The target is the tryptophan synthase alpha chain: MTAAPTEERMLRGAERPAPGHDLAARLRRDDGGVSLVPYLMAGHTGPDATRDIGRRLAHSGIAALELGIPHSDPLADGPVIQRAGQRALDAGTTTEGCLRLAADIAAEDAAPVVLMTYVNPVLAYGVRRFVRDAAEAGVAAVIVPDLPMEEAPDLDGALAERGVASVRLVAPTSTDDRVAAACAAATGFVYTVTVAGITGSRGDLPDCVERTLARVRARTHLPVAAGFGISRPEHLRRLRGHADAAIVGSSLVAEIDAGRDPYPMVKELLSSCR

The starting design is a 70-residue minibinder: MEELLKKLEEKYFEYAPDIPWGAMQEMEEFSEETIREMLDLTKEAIKTGMSKKEFFKRLNKIGKDYLKRQ

The site consists mostly of target loops, including Ser72 to Gly78 and Thr194 to Ala196, alongside helix residues such as Pro79 and Ser250 and strand residues such as Tyr39, Met116 and Tyr191. The binder meets it with its first helix, the long loop that follows, and its third helix. All structures and binding effects here are predictions from computer-modelled interfaces, not measurements. Each variant is built on, and compared with, the incumbent, the best design so far.

## Variant 1: L67V

L67V strengthens the modelled interaction and gives a new incumbent. In the binder's third helix, Leu67 lies against target Pro79, Gln82 and Arg83. The shorter valine keeps Pro79 and Arg83, suggesting that a compact nonpolar group is enough here. Elsewhere, binder Glu29 gains a hydrogen bond to target Ser250.

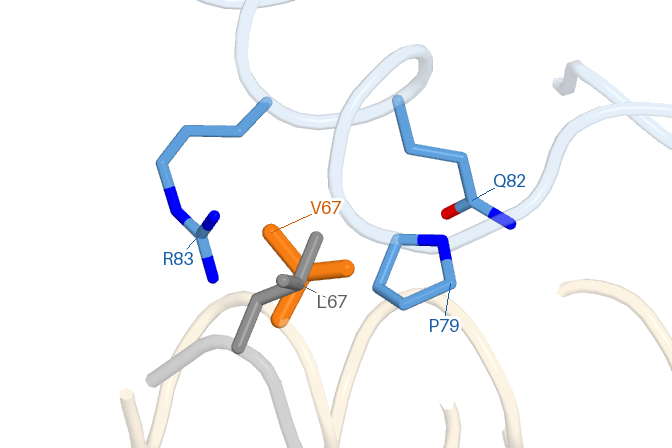
L67V beside target Pro79, Gln82 and Arg83, with the old side chain gray, the new one orange and target residues blue. Throughout, dashed lines are the polar contacts of just the one model drawn; the discussion ignores those that don't recur across predictions.

## Variant 2: D18T, I19Y, E29I

With the loop swaps D18T, I19Y and E29I, the modelled interaction gets weaker, and the incumbent stays. Binder Thr18 sits more closely against target Pro148 and Arg178, as does binder Tyr19 against target Asp146 and Pro148. Binder Ile29 keeps target Pro79 but loses Val80 and the Ser250 hydrogen bond. No single swap can be blamed.

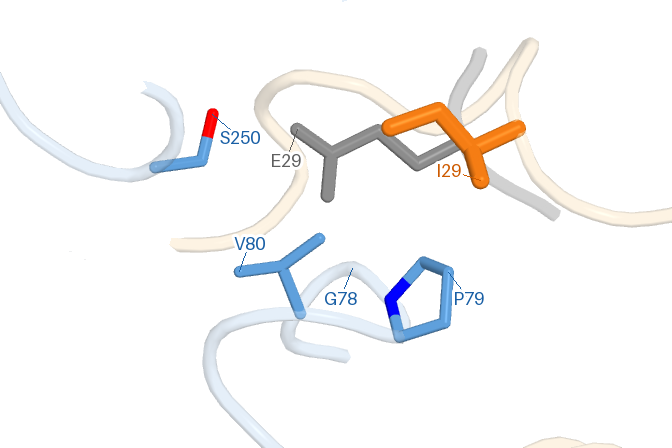
E29I with target Gly78, Pro79, Val80 and Ser250.

## Variant 3: F13A

F13A makes the modelled interaction stronger and is carried forward. In the binder's first helix, Phe13 contacts target Ala171 and Thr173, whereas alanine reaches only Thr173. Binder Glu9 gains a hydrogen bond to the target's Val195 backbone, and the binder's Pro17 backbone gains one to target Arg178. Removing the ring may let these neighbours settle closer.

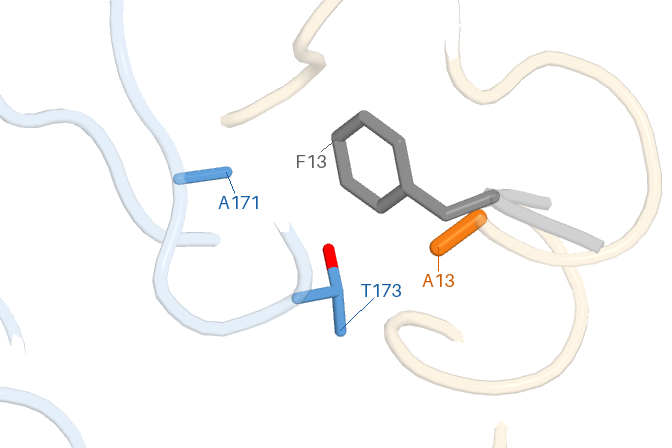
F13A with target Ala171 and Thr173.

## Variant 4: E10V, I19F, M24Q

Together, E10V, I19F and M24Q leave the modelled interaction about the same, and none is kept. Binder Val10 loses a faint contact with target Thr173, while binder Phe19 meets target Asp146 and Pro148 as isoleucine does. Binder Met24 only grazes target Gly227 to Gly229, and glutamine rests against target Asp77 instead. The effects may be small or may cancel.

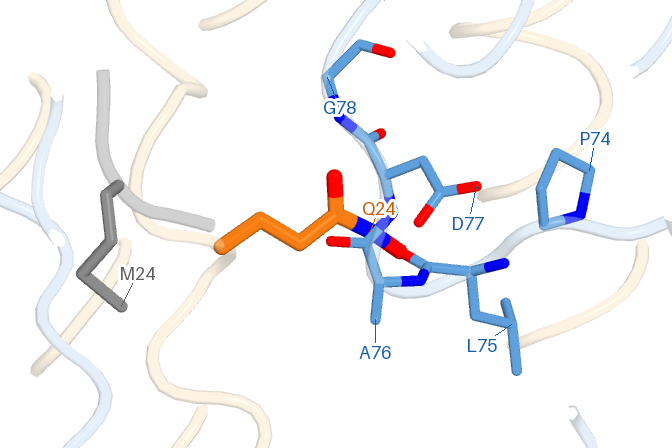
M24Q with target Pro74 to Gly78, the old binder laid onto the new pose.

## Variant 5: E29L

E29L makes little difference to the modelled interaction, so the incumbent keeps Glu29. Leucine preserves the contact with target Pro79 but cannot hydrogen-bond to Ser250. That bond appears dispensable, so its loss alone is unlikely to explain variant 2.

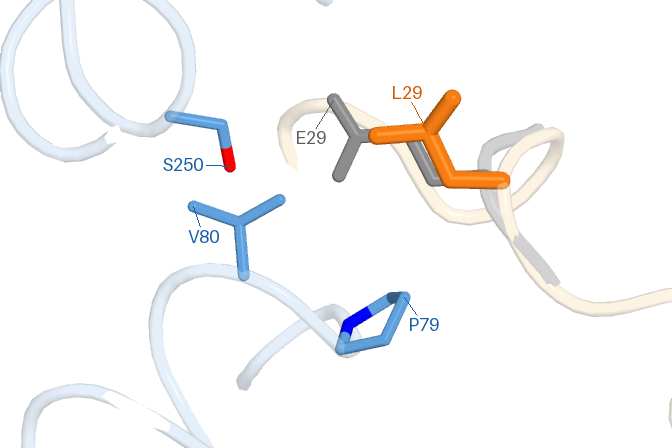
E29L with target Pro79, Val80 and Ser250.

## Variant 6: I19H, W21Y, N60F

Combining I19H, W21Y and N60F weakens the modelled interaction, and the incumbent stands. Binder His19 keeps target Asp146 but loses Pro148. Binder Trp21 contacts target Leu75 and Val195, whereas tyrosine only brushes Leu75. In the third helix, binder Phe60 lies along target Ser72 to Pro74. The hydrogen bonds from binder Trp21 and Asn60 to the target's Leu75 backbone disappear. A looser hold around Leu75 may contribute, though these swaps are not tested separately.

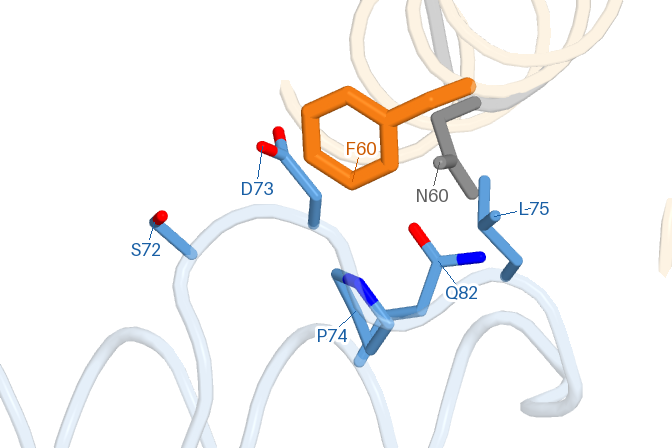
N60F with target Ser72 to Leu75 and Gln82.

## Variant 7: W21L, M24H, E29Q

With W21L, M24H and E29Q, the modelled interaction gets stronger, and all three enter the incumbent. Binder Leu21 gives up the hydrogen bond to target Leu75 but nestles against Leu75, Ala76 and Val195. Where binder Met24 skims the target, histidine reaches target Tyr39, Ile81 and Met116. Binder Gln29 repeats glutamate's contacts. The histidine's fit is a plausible explanation, but the credit belongs to the set.

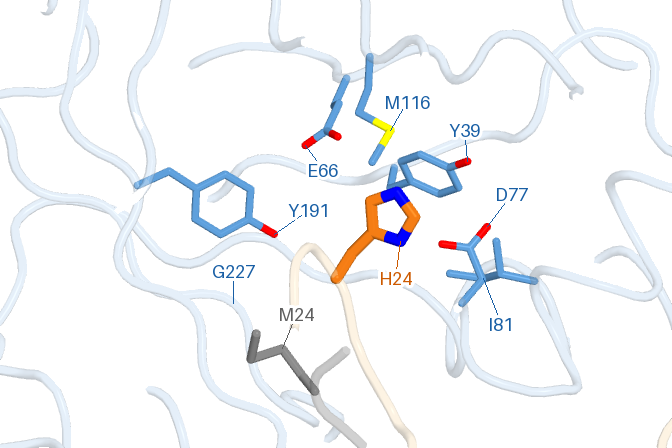
M24H with target residues including Tyr39, Asp77, Ile81 and Met116, the old binder laid onto the new pose.

## Variant 8: Q29E

Q29E leaves the modelled interaction essentially unchanged and is not adopted. Either side chain touches target Pro79 and hydrogen-bonds to Ser250, so the negative charge seems to matter little.

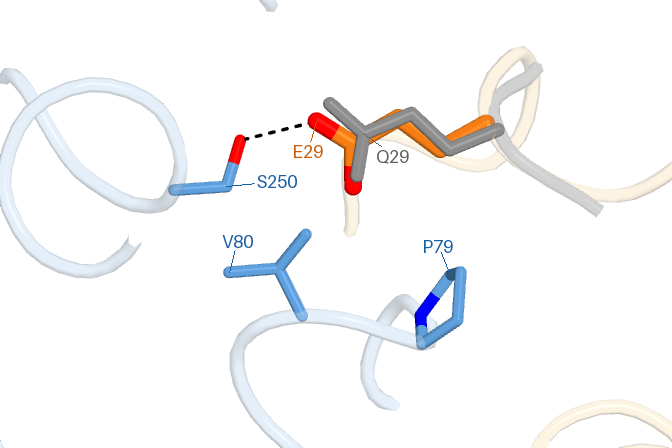
Q29E with target Pro79, Val80 and Ser250.

## Variant 9: E26G, Q29E

Pairing E26G with Q29E yields a stronger modelled interaction and a new incumbent. In the binder's loop, Glu26 contacts target Gly229 and hydrogen-bonds to Ser250, while glycine hardly meets the target. However, binder His24 gains hydrogen bonds to target Tyr39 and Asp77, and binder Glu29 adds contact with target Val80.

Since Q29E alone changes little, E26G appears to make the difference, at least alongside Glu29. Glycine's small size and backbone freedom may help the loop seat His24.

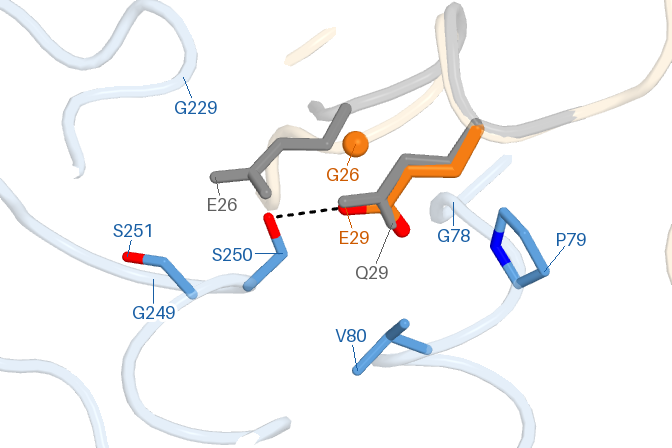
E26G and Q29E with target residues including Pro79, Val80, Gly229 and Ser250.

## Variant 10: K47E

After K47E, the modelled interaction is much the same, and the binder keeps Lys47. Neither side chain at this second-helix position makes lasting contact with the target, which probably explains why the charge reversal is tolerated.

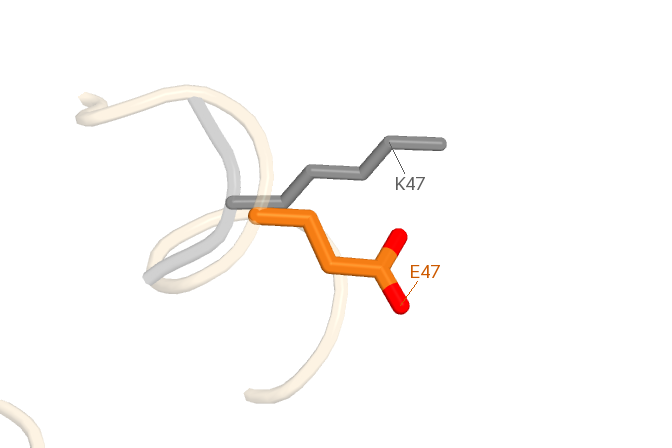
K47E, with no target residue close enough to be drawn.

## Variant 11: A23G

A23G has no clear effect on the modelled interaction and is set aside. Binder Ala23 touches target Pro145, and its backbone hydrogen-bonds to target Tyr191. Glycine only grazes target Tyr191 and Val193. Next door, binder His24 trades its hydrogen bond to target Tyr39 for one to target Glu66, so the loop may compensate by shifting.

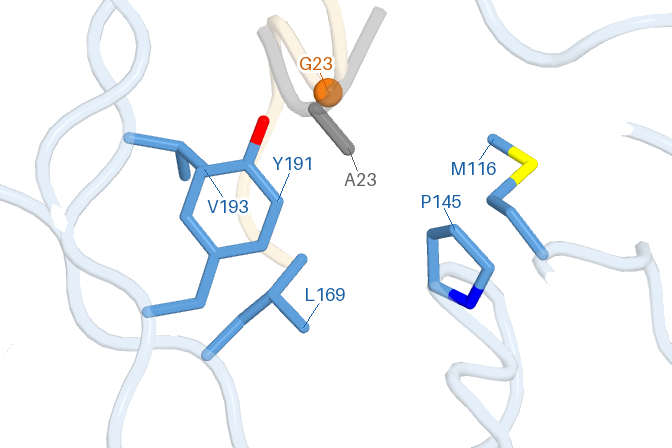
A23G with target Met116, Pro145, Leu169, Tyr191 and Val193.

## Variant 12: F30L, G63H

F30L and G63H together give a weaker modelled interaction, and both are dropped. Binder Phe30 spans target Asp77 to Pro79, but leucine reaches only Pro79. In the third helix, binder Gly63 scarcely meets the target, while histidine hydrogen-bonds to target Gln82 and the Asp77 backbone. Meanwhile, binder His24 loses its hydrogen bonds to target Tyr39 and Tyr118. The new contacts may come at the expense of the loop's fit, though either swap could be responsible.

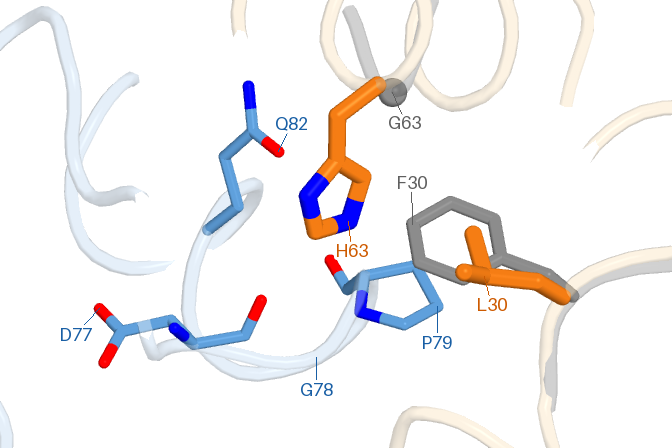
G63H and F30L with target Asp77, Gly78, Pro79 and Gln82.

## Variant 13: L21V

With L21V, the modelled interaction holds roughly steady, and the incumbent is retained. Binder Leu21 contacts target Leu75, Ala76 and Val195, while valine only just reaches Val195. New hydrogen bonds from binder His24 to target Glu66 and Ala76 might offset this, but others are lost, so the contacts do not clearly explain the result.

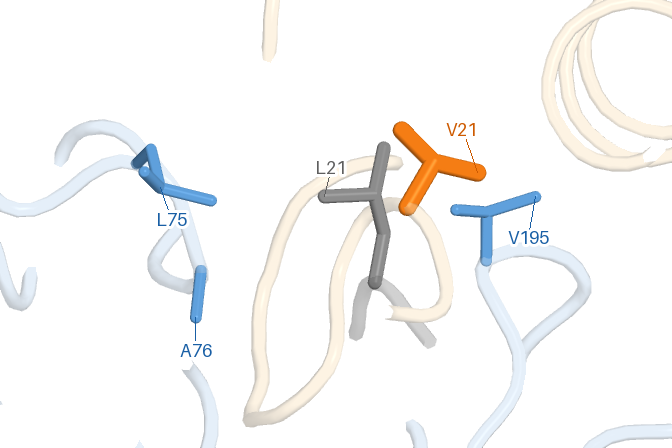
L21V with target Leu75, Ala76 and Val195.

## Variant 14: F56W

F56W leaves the modelled interaction about level, so Phe56 stays in the binder's third helix. Both aromatic side chains lean on target Leu75, and the larger one finds no further partner.

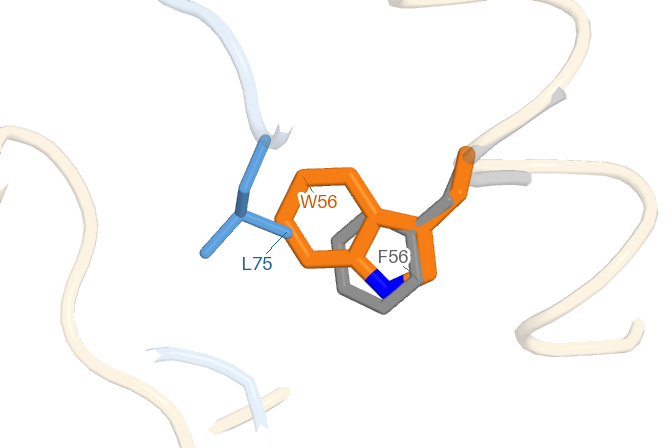
F56W with target Leu75.

## Variant 15: K64Y

K64Y brings no appreciable change in the modelled interaction and is not kept. In the third helix, binder Lys64 forms a salt bridge with target Asp73 and a hydrogen bond to the Ser72 backbone. Tyrosine instead contacts target Gln86 and hydrogen-bonds through its own backbone to target Gln82, apparently an even trade.

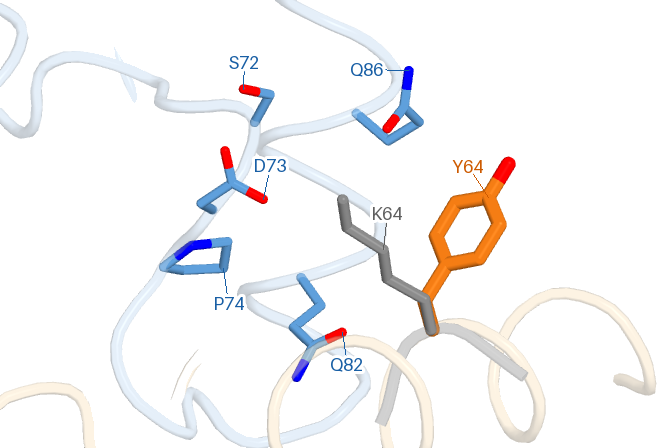
K64Y with target Ser72, Asp73, Pro74, Gln82 and Gln86.

## What this target wants from a binder

The best design overall is variant 9: MEELLKKLEEKYAEYAPDIPLGAHQGMEEFSEETIREMLDLTKEAIKTGMSKKEFFKRLNKIGKDYVKRQ

It carries F13A, W21L, M24H, E26G and L67V, with position 29 back at glutamate. Its modelled interaction is far stronger than that of the start, and the interface is predicted with confidence.

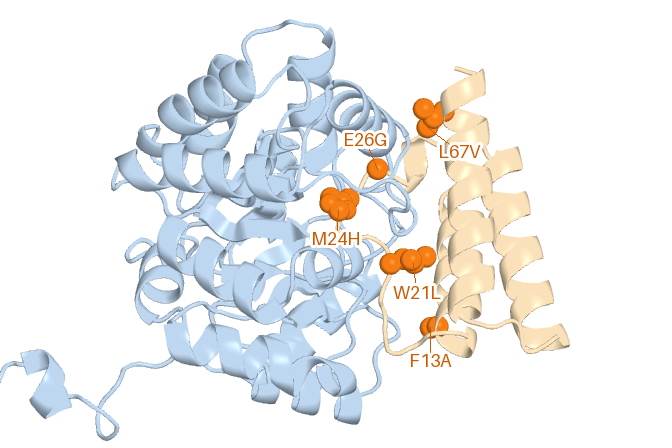
The final complex, with the target pale blue, the binder pale orange and side chains that differ from the start as orange spheres.

The predictions favor an interface centred on the binder's loop. There, His24 offers a polar ring that fits against target Ile81 and Met116 and hydrogen-bonds to Tyr39, Asp77 and Tyr118, although its contribution is never isolated. Nonpolar binder residues Leu21, Met27 and Phe30 cover target Leu75 to Pro79 and Val195. On the flanks, binder Glu9 hydrogen-bonds to target Thr194 and Val195, and an aromatic residue at binder position 56 covers target Leu75.

The predictions also favor smaller side chains at certain binder positions: alanine at 13, glycine at 26 and valine at 67. Binder positions 21, 23, 29, 47, 56 and 64 tolerate the single swaps tried, without benefit. The combinations to avoid are D18T with I19Y and E29I, I19H with W21Y and N60F, and F30L with G63H. Each makes new contacts while giving up existing ones, and each is predicted to weaken binding.